We began with a 115-residue nanobody set against a putative gamma-glutamylcyclotransferase from Pseudomonadota. All structures and binding outcomes here were computed, and none was measured.

The target sequence: MQNNDADALVNLRPENLFIYGSLAPGCPNHHIVDHIQGEWQPGTVEGYLVPKGWGAAMGFPGIVVTGSTKPKEKVKGMMLSSSQLRDNWAMLDDFEGEQYERIIVPVKLESGHIVDAYIYQIKPSK

The starting nanobody: QVQLQESGGGLVQPGGSLRLSCAASGSISRFSALGWYRQPPGKQREWVATIFSKGRIKYADSVKGRFAISRDNAKNTVYLQMNDLKPEDTAVYYCNAARPFESSWGQGTQVTVSS

Computed backbone of the complex, before any changes:
């Protein structure tokens, strides 16, 4: 039996996902996440966009946050806060596929607050 | 760009079954997600079921245990088996094929559950 008190506390907290590509509200794949109930807030992440990943040719370049030697820039997007994300990480990982990895990054909200969120970045190449 | 065409809709009595098919004009194996959505009369489109490229399947709570999504890559076809149909399942059903930069929708097929 797992530690049920720790699991219960984690399950009560909303988790955060920062979306800078096609899953965002108003974008072509938003329907993939539309069933996840939560709060959407605009924000920015520091990283740089590369012409790599599934969406690059369609105007959705991938972000690189770790391992880059280039100066980072502000990348706009939307942060989803939801207690339902814990039940959806596996499908999101499947959807994004092998070119992306999920990492934690600081997100600056329009309020000025900085909040940790998951993001899908392009896997670093060797 | 893949073209999607749904078929198999129709009029059925409560408790009945229908099998929907979604034929693709090209390979469906390249998509991350294949799914079914529905638009009930006077309501917004809602999610029904998705099958992902690695085999994970998810269903909306309202259809769990009654509907089954499947795929046949050799025939480039996605299926939705609908059992124990209820009047609230009445809707236009749409097929979707998606990957991070590509999304294609079918034209829809009407399902009507009525005595």
């Amino acid at each position: 039996m797992q530690n049920n008190d720790a699991d219960a506390l984690v399950n009560l907290r909303p988790e955060n996902l920062f979306i800078y590509g096609s899953l965002a509200p108003g974008c072509p794949n938003h329907h993939i996440v539309d069933h996840i109930q939560g709060e959407w807030q605009p924000g920015t992440v520091e990283g740089y966009l590369v012409p790599k990943g599934w969406g690059a040719a369609m105007g959705f370049p991938g972000i690189v946050v770790t391992g880059s030697t280039k100066p980072k820039e502000k990348v706009k997007g939307m942060m989803l806060s939801s207690s339902q994300l814990r039940d959806n990480w596996a499908m999101l990982d499947d959807f994004e596929g092998e070119q992306y990895e999920r990492i934690i990054v600081p997100v600056k909200l329009e309020s000025g607050h900085i909040v940790d969120a998951y993001i899908y970045q392009i896997k670093p190449s060797k | 760009q893949v073209q999607l065409q749904e078929s198999g809709g129709g009029l059925v009595q409560p408790g009945g079954s229908l099998r929907l098919s979604c034929a693709a004009s090209g390979s469906i194996s390249r998509f991350s997600a294949l799914g079914w959505y529905r638009q009930p009369p006077g309501k917004q489109r809602e999610w029904v079921a998705t099958i992902f490229s690695k085999g994970r399947i998810k269903y909306a709570d309202s259809v769990k245990g009654r509907f089954a999504i499947s795929r046949d890559n050799a025939k480039n076809t996605v299926y939705l088996q609908m059992n124990d149909l209820k009047p609230e399942d009445t809707a236009v059903y749409y097929c979707n094929a998606a990957r991070p930069f590509e999304s294609s929708w079918g034209q829809g097929t009407q399902v009507t559950v009525s005595s």

Residues were numbered sequentially along each chain, without an antibody scheme. The nanobody's CDR1 rested on target Phe95, and CDR2 lay along the helix carrying target Met91 and Asp94. CDR3 reached from target Pro28, Asn29 and His31 across to Trp54. The framework took part too, with Tyr37 and Trp105 against target His31, and Trp47 against target His35.

The first variant put asparagine in place of Arg99 and valine in place of Phe101, in CDR3. Both old residues touched target Trp54; the arginine's backbone also hydrogen-bonded to target Asn29, and the phenylalanine reached target Gly55. The complex was predicted to be tighter than the starting one, so this became the running best. Those contacts survived, and valine added target Met58. Apparently neither large side chain was needed, which made sense for a bond formed through the backbone.

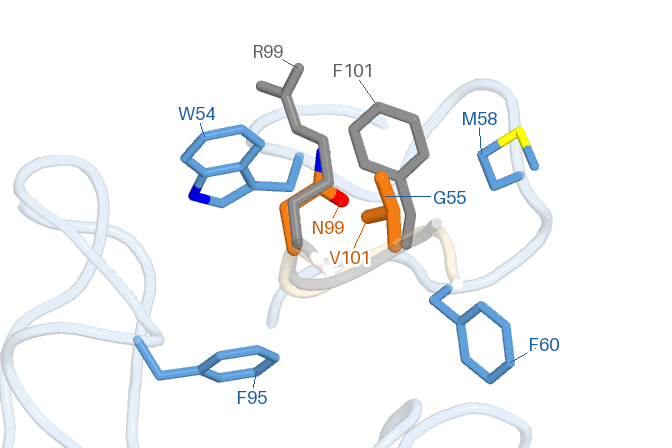
Asn99 and Val101 near target Trp54, Gly55 and Met58, with old side chains gray, new ones orange and target residues blue. The close-ups each come from a single predicted structure, whose polar contacts are dashed; the text follows the consensus of the predictions, so the two can differ.

Next, in CDR2, came leucine in place of Phe52 and tryptophan in place of Arg56. The phenylalanine lay on target Met91 and Asp94, while the arginine leaned on target Ala90 and Met91 and formed a salt bridge with Asp94. The bottom line was much poorer predicted binding. Leucine kept the same partners, but tryptophan held only Met91, and binder Lys58 lost its contacts. New hydrogen bonds to target Asp94 from binder Ser53 and the Lys54 backbone seemingly could not make up for the lost charge pairing and packing.

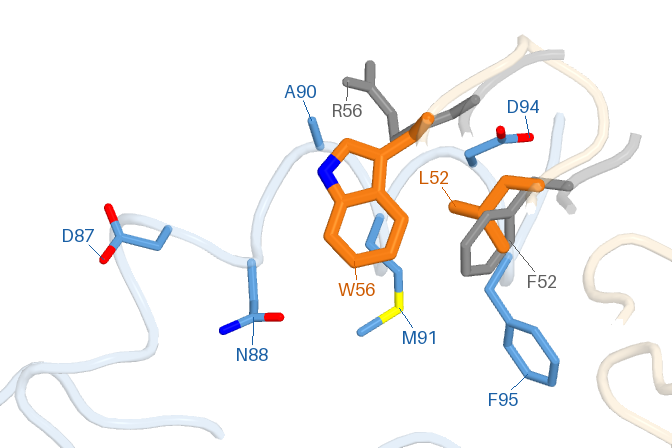
Leu52 and Trp56 beside target Ala90, Met91 and Asp94.

Another variant had tyrosine in place of the salt-bridging Arg56, and threonine in place of Lys58, which hydrogen-bonded to target Asn88 and touched Met91. It seemed, in the prediction, to bind less strongly than the running best. Tyrosine met only target Met91, and threonine made no lasting contact. Probably the threonine was too short to reach the helix, while neutral tyrosine could not replace the arginine's charge.

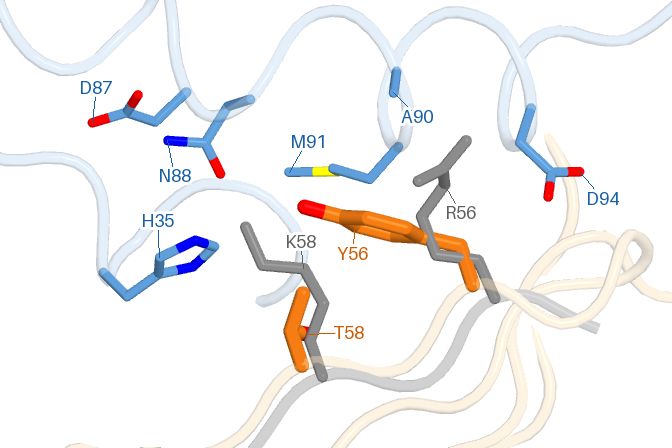
Tyr56 and Thr58 near target Asn88, Met91 and Asp94.

Back in CDR3, serine went in place of Asn96 and tryptophan in place of Ser103. The asparagine sat against target His31 and hydrogen-bonded to it; the old serine rested on target Pro28, bonding to its backbone and to Asn29. The predicted affinity was far lower than that of the running best. Ser96 only grazed His31, and Trp103 lay against target Pro28, Asn29 and Phe60 without the hydrogen bonds. Extra surface was probably a poor trade for well-placed polar contacts.

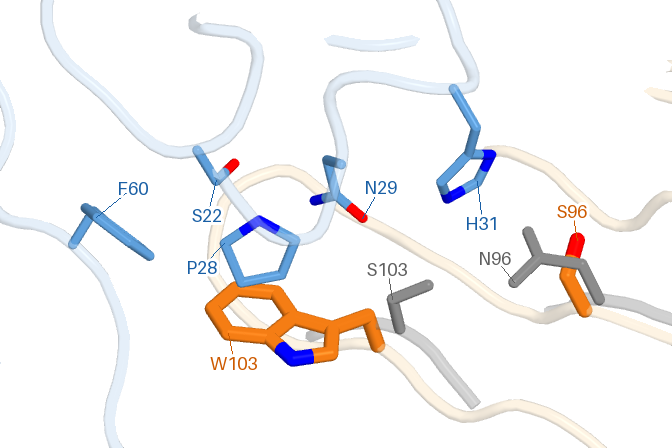
Ser96 and Trp103 with target Pro28, Asn29, His31 and Phe60.

The same positions then took tyrosine in place of Asn96, the partner of target His31, and aspartate in place of Ser103, the partner of target Pro28 and Asn29. This complex was expected to be far looser. The nanobody could not be placed reliably, so there were no new contacts to explain the result.

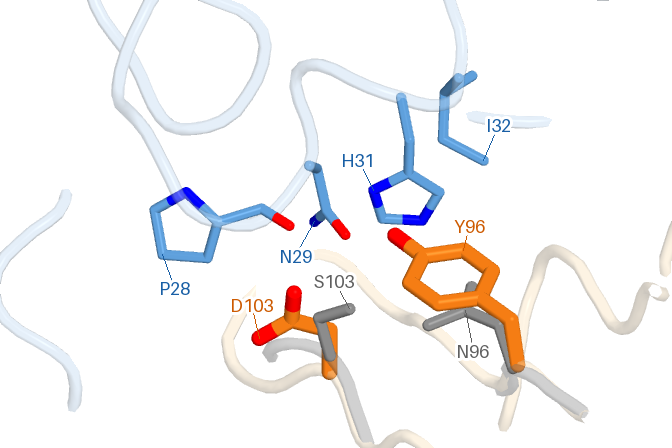
Tyr96 and Asp103, laid onto the earlier design's pose, near target Pro28, Asn29 and His31.

Then came tryptophan in place of Arg56, which paired with target Asp94, together with isoleucine in place of Pro100. That CDR3 proline nestled among target Trp54, Phe95 and Glu96, its backbone hydrogen-bonded to target Ser22. The upshot was much poorer computed binding, with no dependable arrangement of the complex. Proline's rigid ring may have shaped the loop, but losing the arginine could also have accounted for the drop.

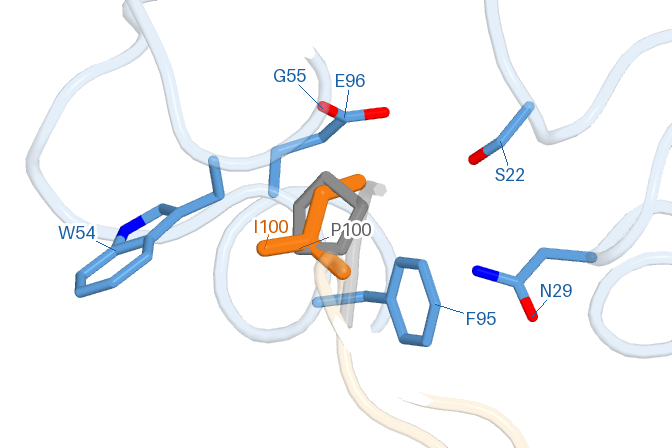
Isoleucine in place of Pro100, among target Ser22, Trp54, Phe95 and Glu96.

The following variant put valine in place of that same Pro100 and phenylalanine in place of Ser32, a CDR1 residue that touched target Phe95 and hydrogen-bonded to its backbone. It was modelled as binding far less strongly than the running best. Its position on the target was uncertain, so crowding by the new ring and a loosened CDR3 remained guesses.

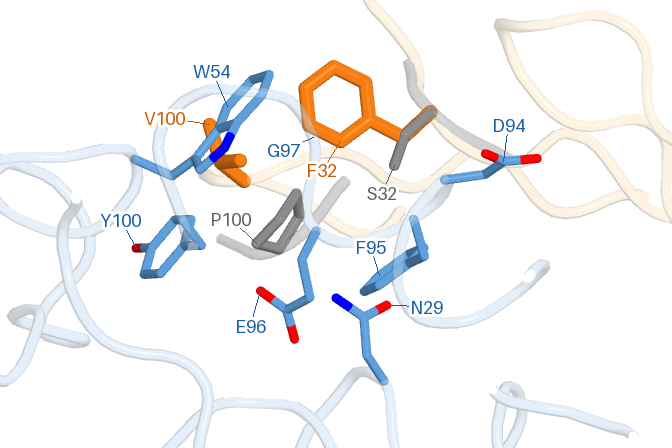
Phe32 and Val100, laid onto the earlier design's pose, near target Trp54, Phe95 and Glu96.

In CDR2, leucine in place of Phe52 was now combined with lysine in place of Arg56. Both old residues engaged target Met91 and Asp94. Affinity, as predicted, came out lower than that of the running best. Leucine again kept its partners, but lysine merely brushed target Ala90 and formed no salt bridge. Positive charge alone seemed insufficient; arginine's longer reach and flat guanidinium group probably fitted this helix better.

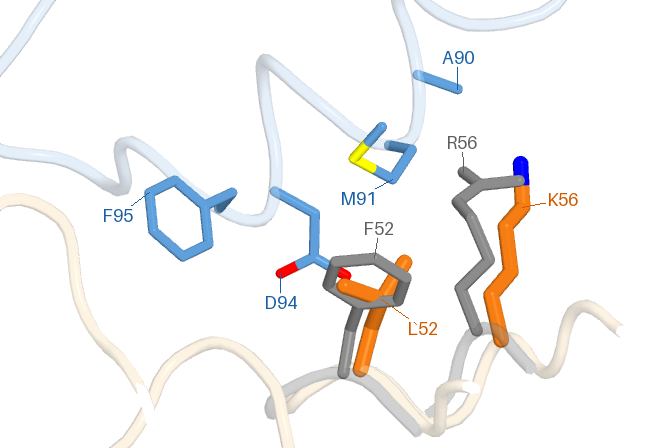
Leu52 and Lys56 beside target Ala90, Met91 and Asp94.

Lysine in place of the salt-bridging Arg56 also appeared alongside proline in place of Ala33, which lay against target Phe95 from CDR1. The modelled complex was far looser than with the running best, and no trustworthy placement emerged. Proline lacks a backbone amide hydrogen and may have distorted CDR1, though it was never tried alone.

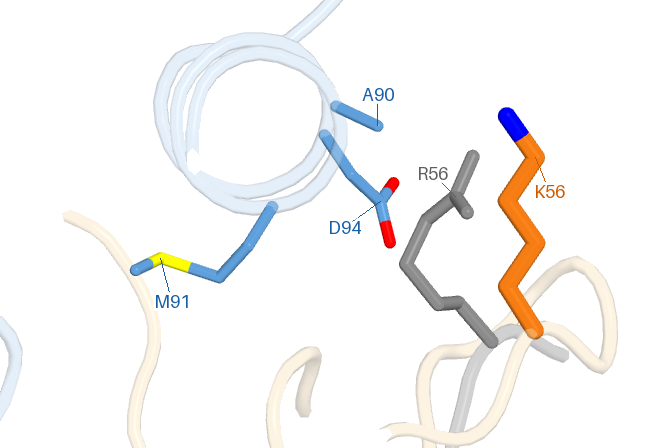
Lysine in place of Arg56, near target Ala90, Met91 and Asp94.

Next were isoleucine in place of Lys54, a CDR2 residue then resting on target Asp94, and arginine in place of Ser103, beside target Pro28 and Asn29. In short, predicted binding was much poorer. With no reliable structure of the complex, contacts could not say why.

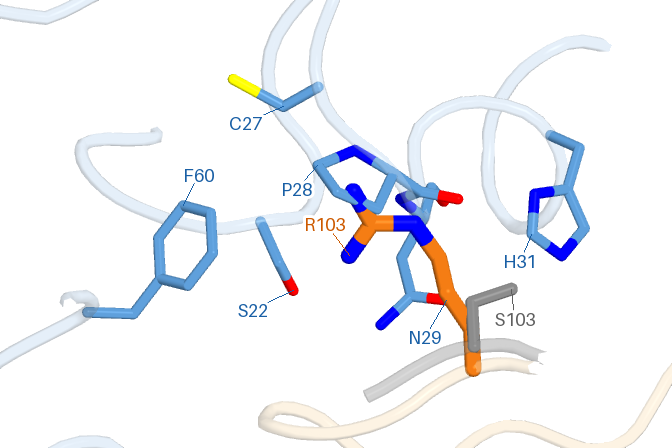
Arg103, laid onto the earlier design's pose, near target Pro28, Asn29 and His31.

A further variant carried tryptophan in place of Phe52, which covered target Met91 and Asp94, and leucine in place of Asn96, which bonded to target His31. By computation, it seemed to bind far less strongly than the running best. Its placement was unresolved. Leucine resembles asparagine in size but cannot hydrogen-bond through its side chain, which may have mattered, as may tryptophan's bulk.

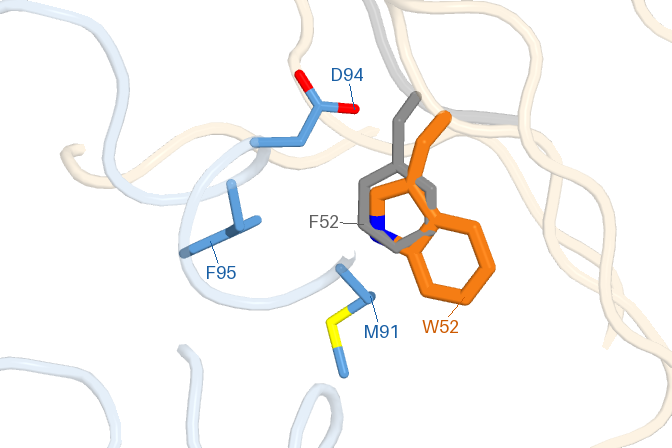
Tryptophan in place of Phe52, beside target Met91, Asp94 and Phe95.

Then methionine went in place of Lys58, which met target Asn88 and Met91, and threonine in place of Ser103, which met target Pro28 and Asn29. The predicted affinity was higher, and both replacements joined the running best. The methionine lay against target Met91 without the bond to Asn88, while threonine still touched Pro28 and hydrogen-bonded to Asn29. Plausibly a long nonpolar chain suited the target's methionine, and threonine added a little surface while keeping a hydroxyl, but their shares could not be separated.

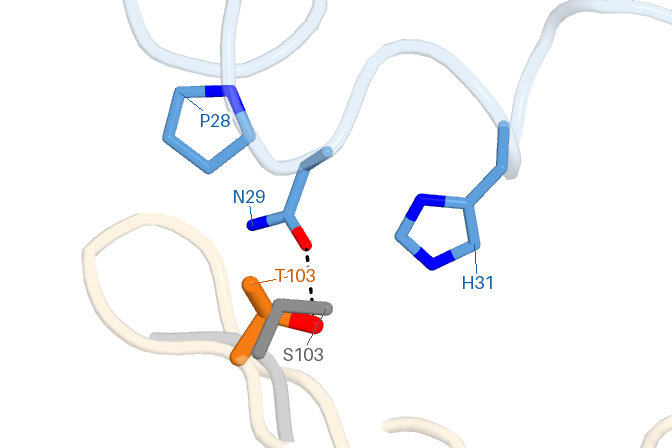
Threonine in place of Ser103, with target Pro28, Asn29 and His31.

On that background came lysine in place of Ser53, a CDR2 residue with no consistent target contact, and glycine in place of Val101, which by then touched only target Trp54. The complex was expected to be tighter, and this became the running best. Lys53 also found no regular partner, and Gly101 just skimmed target Trp54, Gly55, Ala57 and Met58. The contacts did not explain the gain, though glycine may have let the loop settle more easily.

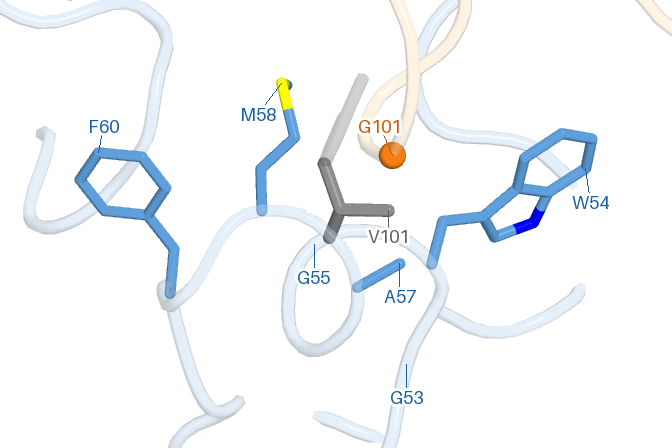
Glycine in place of Val101, near target Trp54, Gly55, Ala57 and Met58.

Leucine then went in place of that lightly touching Gly101, with asparagine in place of Thr103, which rested on target Pro28. The bottom line was much poorer predicted binding. Yet leucine pressed against target Trp54 and Ala57, and asparagine hydrogen-bonded to target Asn29, His31 and the Pro28 backbone. The added contacts gave no account of the loss; perhaps making them strained the loop.

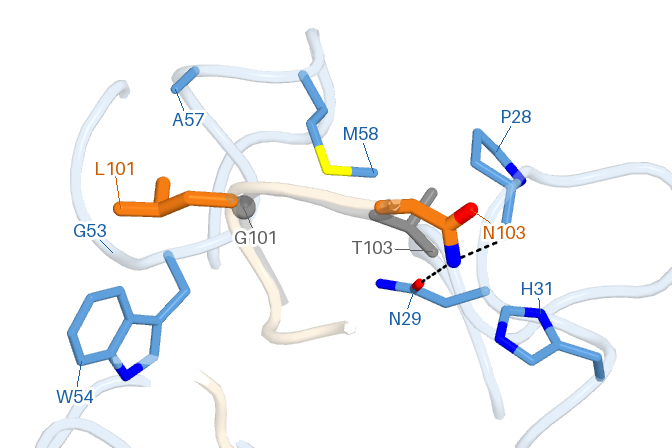
Leu101 and Asn103 among target Pro28, Asn29, His31, Trp54 and Ala57.

Another variant put serine in place of Gly101, beside target Trp54, and lysine in place of Arg56, still paired with target Asp94. It was predicted to bind less strongly than the running best. Serine lay against Trp54, but lysine only grazed target Asp87 and Met91, and binder Phe52 lost touch with Asp94. The missing salt bridge was again a likely cause, although serine may have contributed.

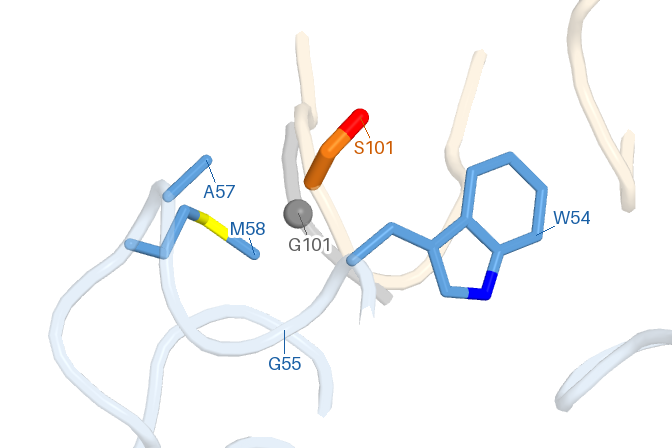
Serine in place of Gly101, near target Trp54, Gly55, Ala57 and Met58.

The best design overall therefore carried Lys53, Met58, Asn99, Gly101 and Thr103. It was predicted to bind far better than the start, and its interface was modelled with confidence.

Its sequence: QVQLQESGGGLVQPGGSLRLSCAASGSISRFSALGWYRQPPGKQREWVATIFKKGRIMYADSVKGRFAISRDNAKNTVYLQMNDLKPEDTAVYYCNAANPGETSWGQGTQVTVSS

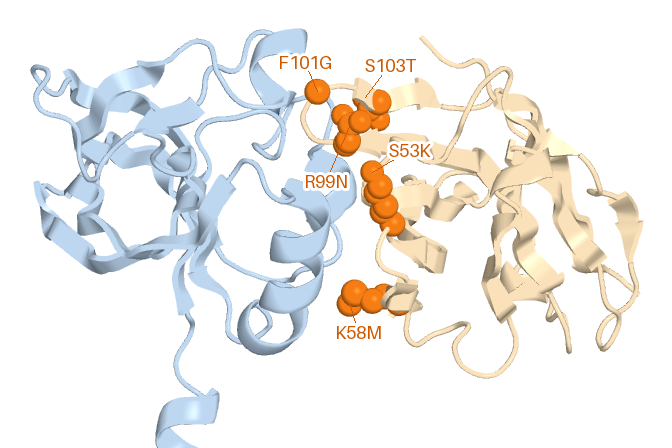
The whole final complex, with the target pale blue, the binder pale orange and side chains that differ from the start as orange spheres.

So what did this target want from a binder? Along the helix bearing target Met91 and Asp94, the predictions favored binder Arg56 for its salt bridge and packing, flanked by phenylalanine at 52 and methionine at 58, with binder Lys54 pairing with target Glu98. Around target Phe95 and Trp54 they favored the binder's small Ser32 and Ala33 and its rigid Pro100. At target His31 they favored hydrogen-bonding Asn96, with the framework aromatics alongside. Elsewhere in CDR3 they leaned toward modest size: asparagine at 99, glycine at 101, and a small hydroxyl-bearing residue at 103 against target Pro28.

Because replacements always came in pairs, each preference was an inference. Still, the predictions argued against giving up binder Arg56, even for lysine, against replacing Phe52, Asn96 or Pro100, and against bulk or charge at 103. Extra contacts from larger CDR3 side chains were no guarantee of better predicted binding.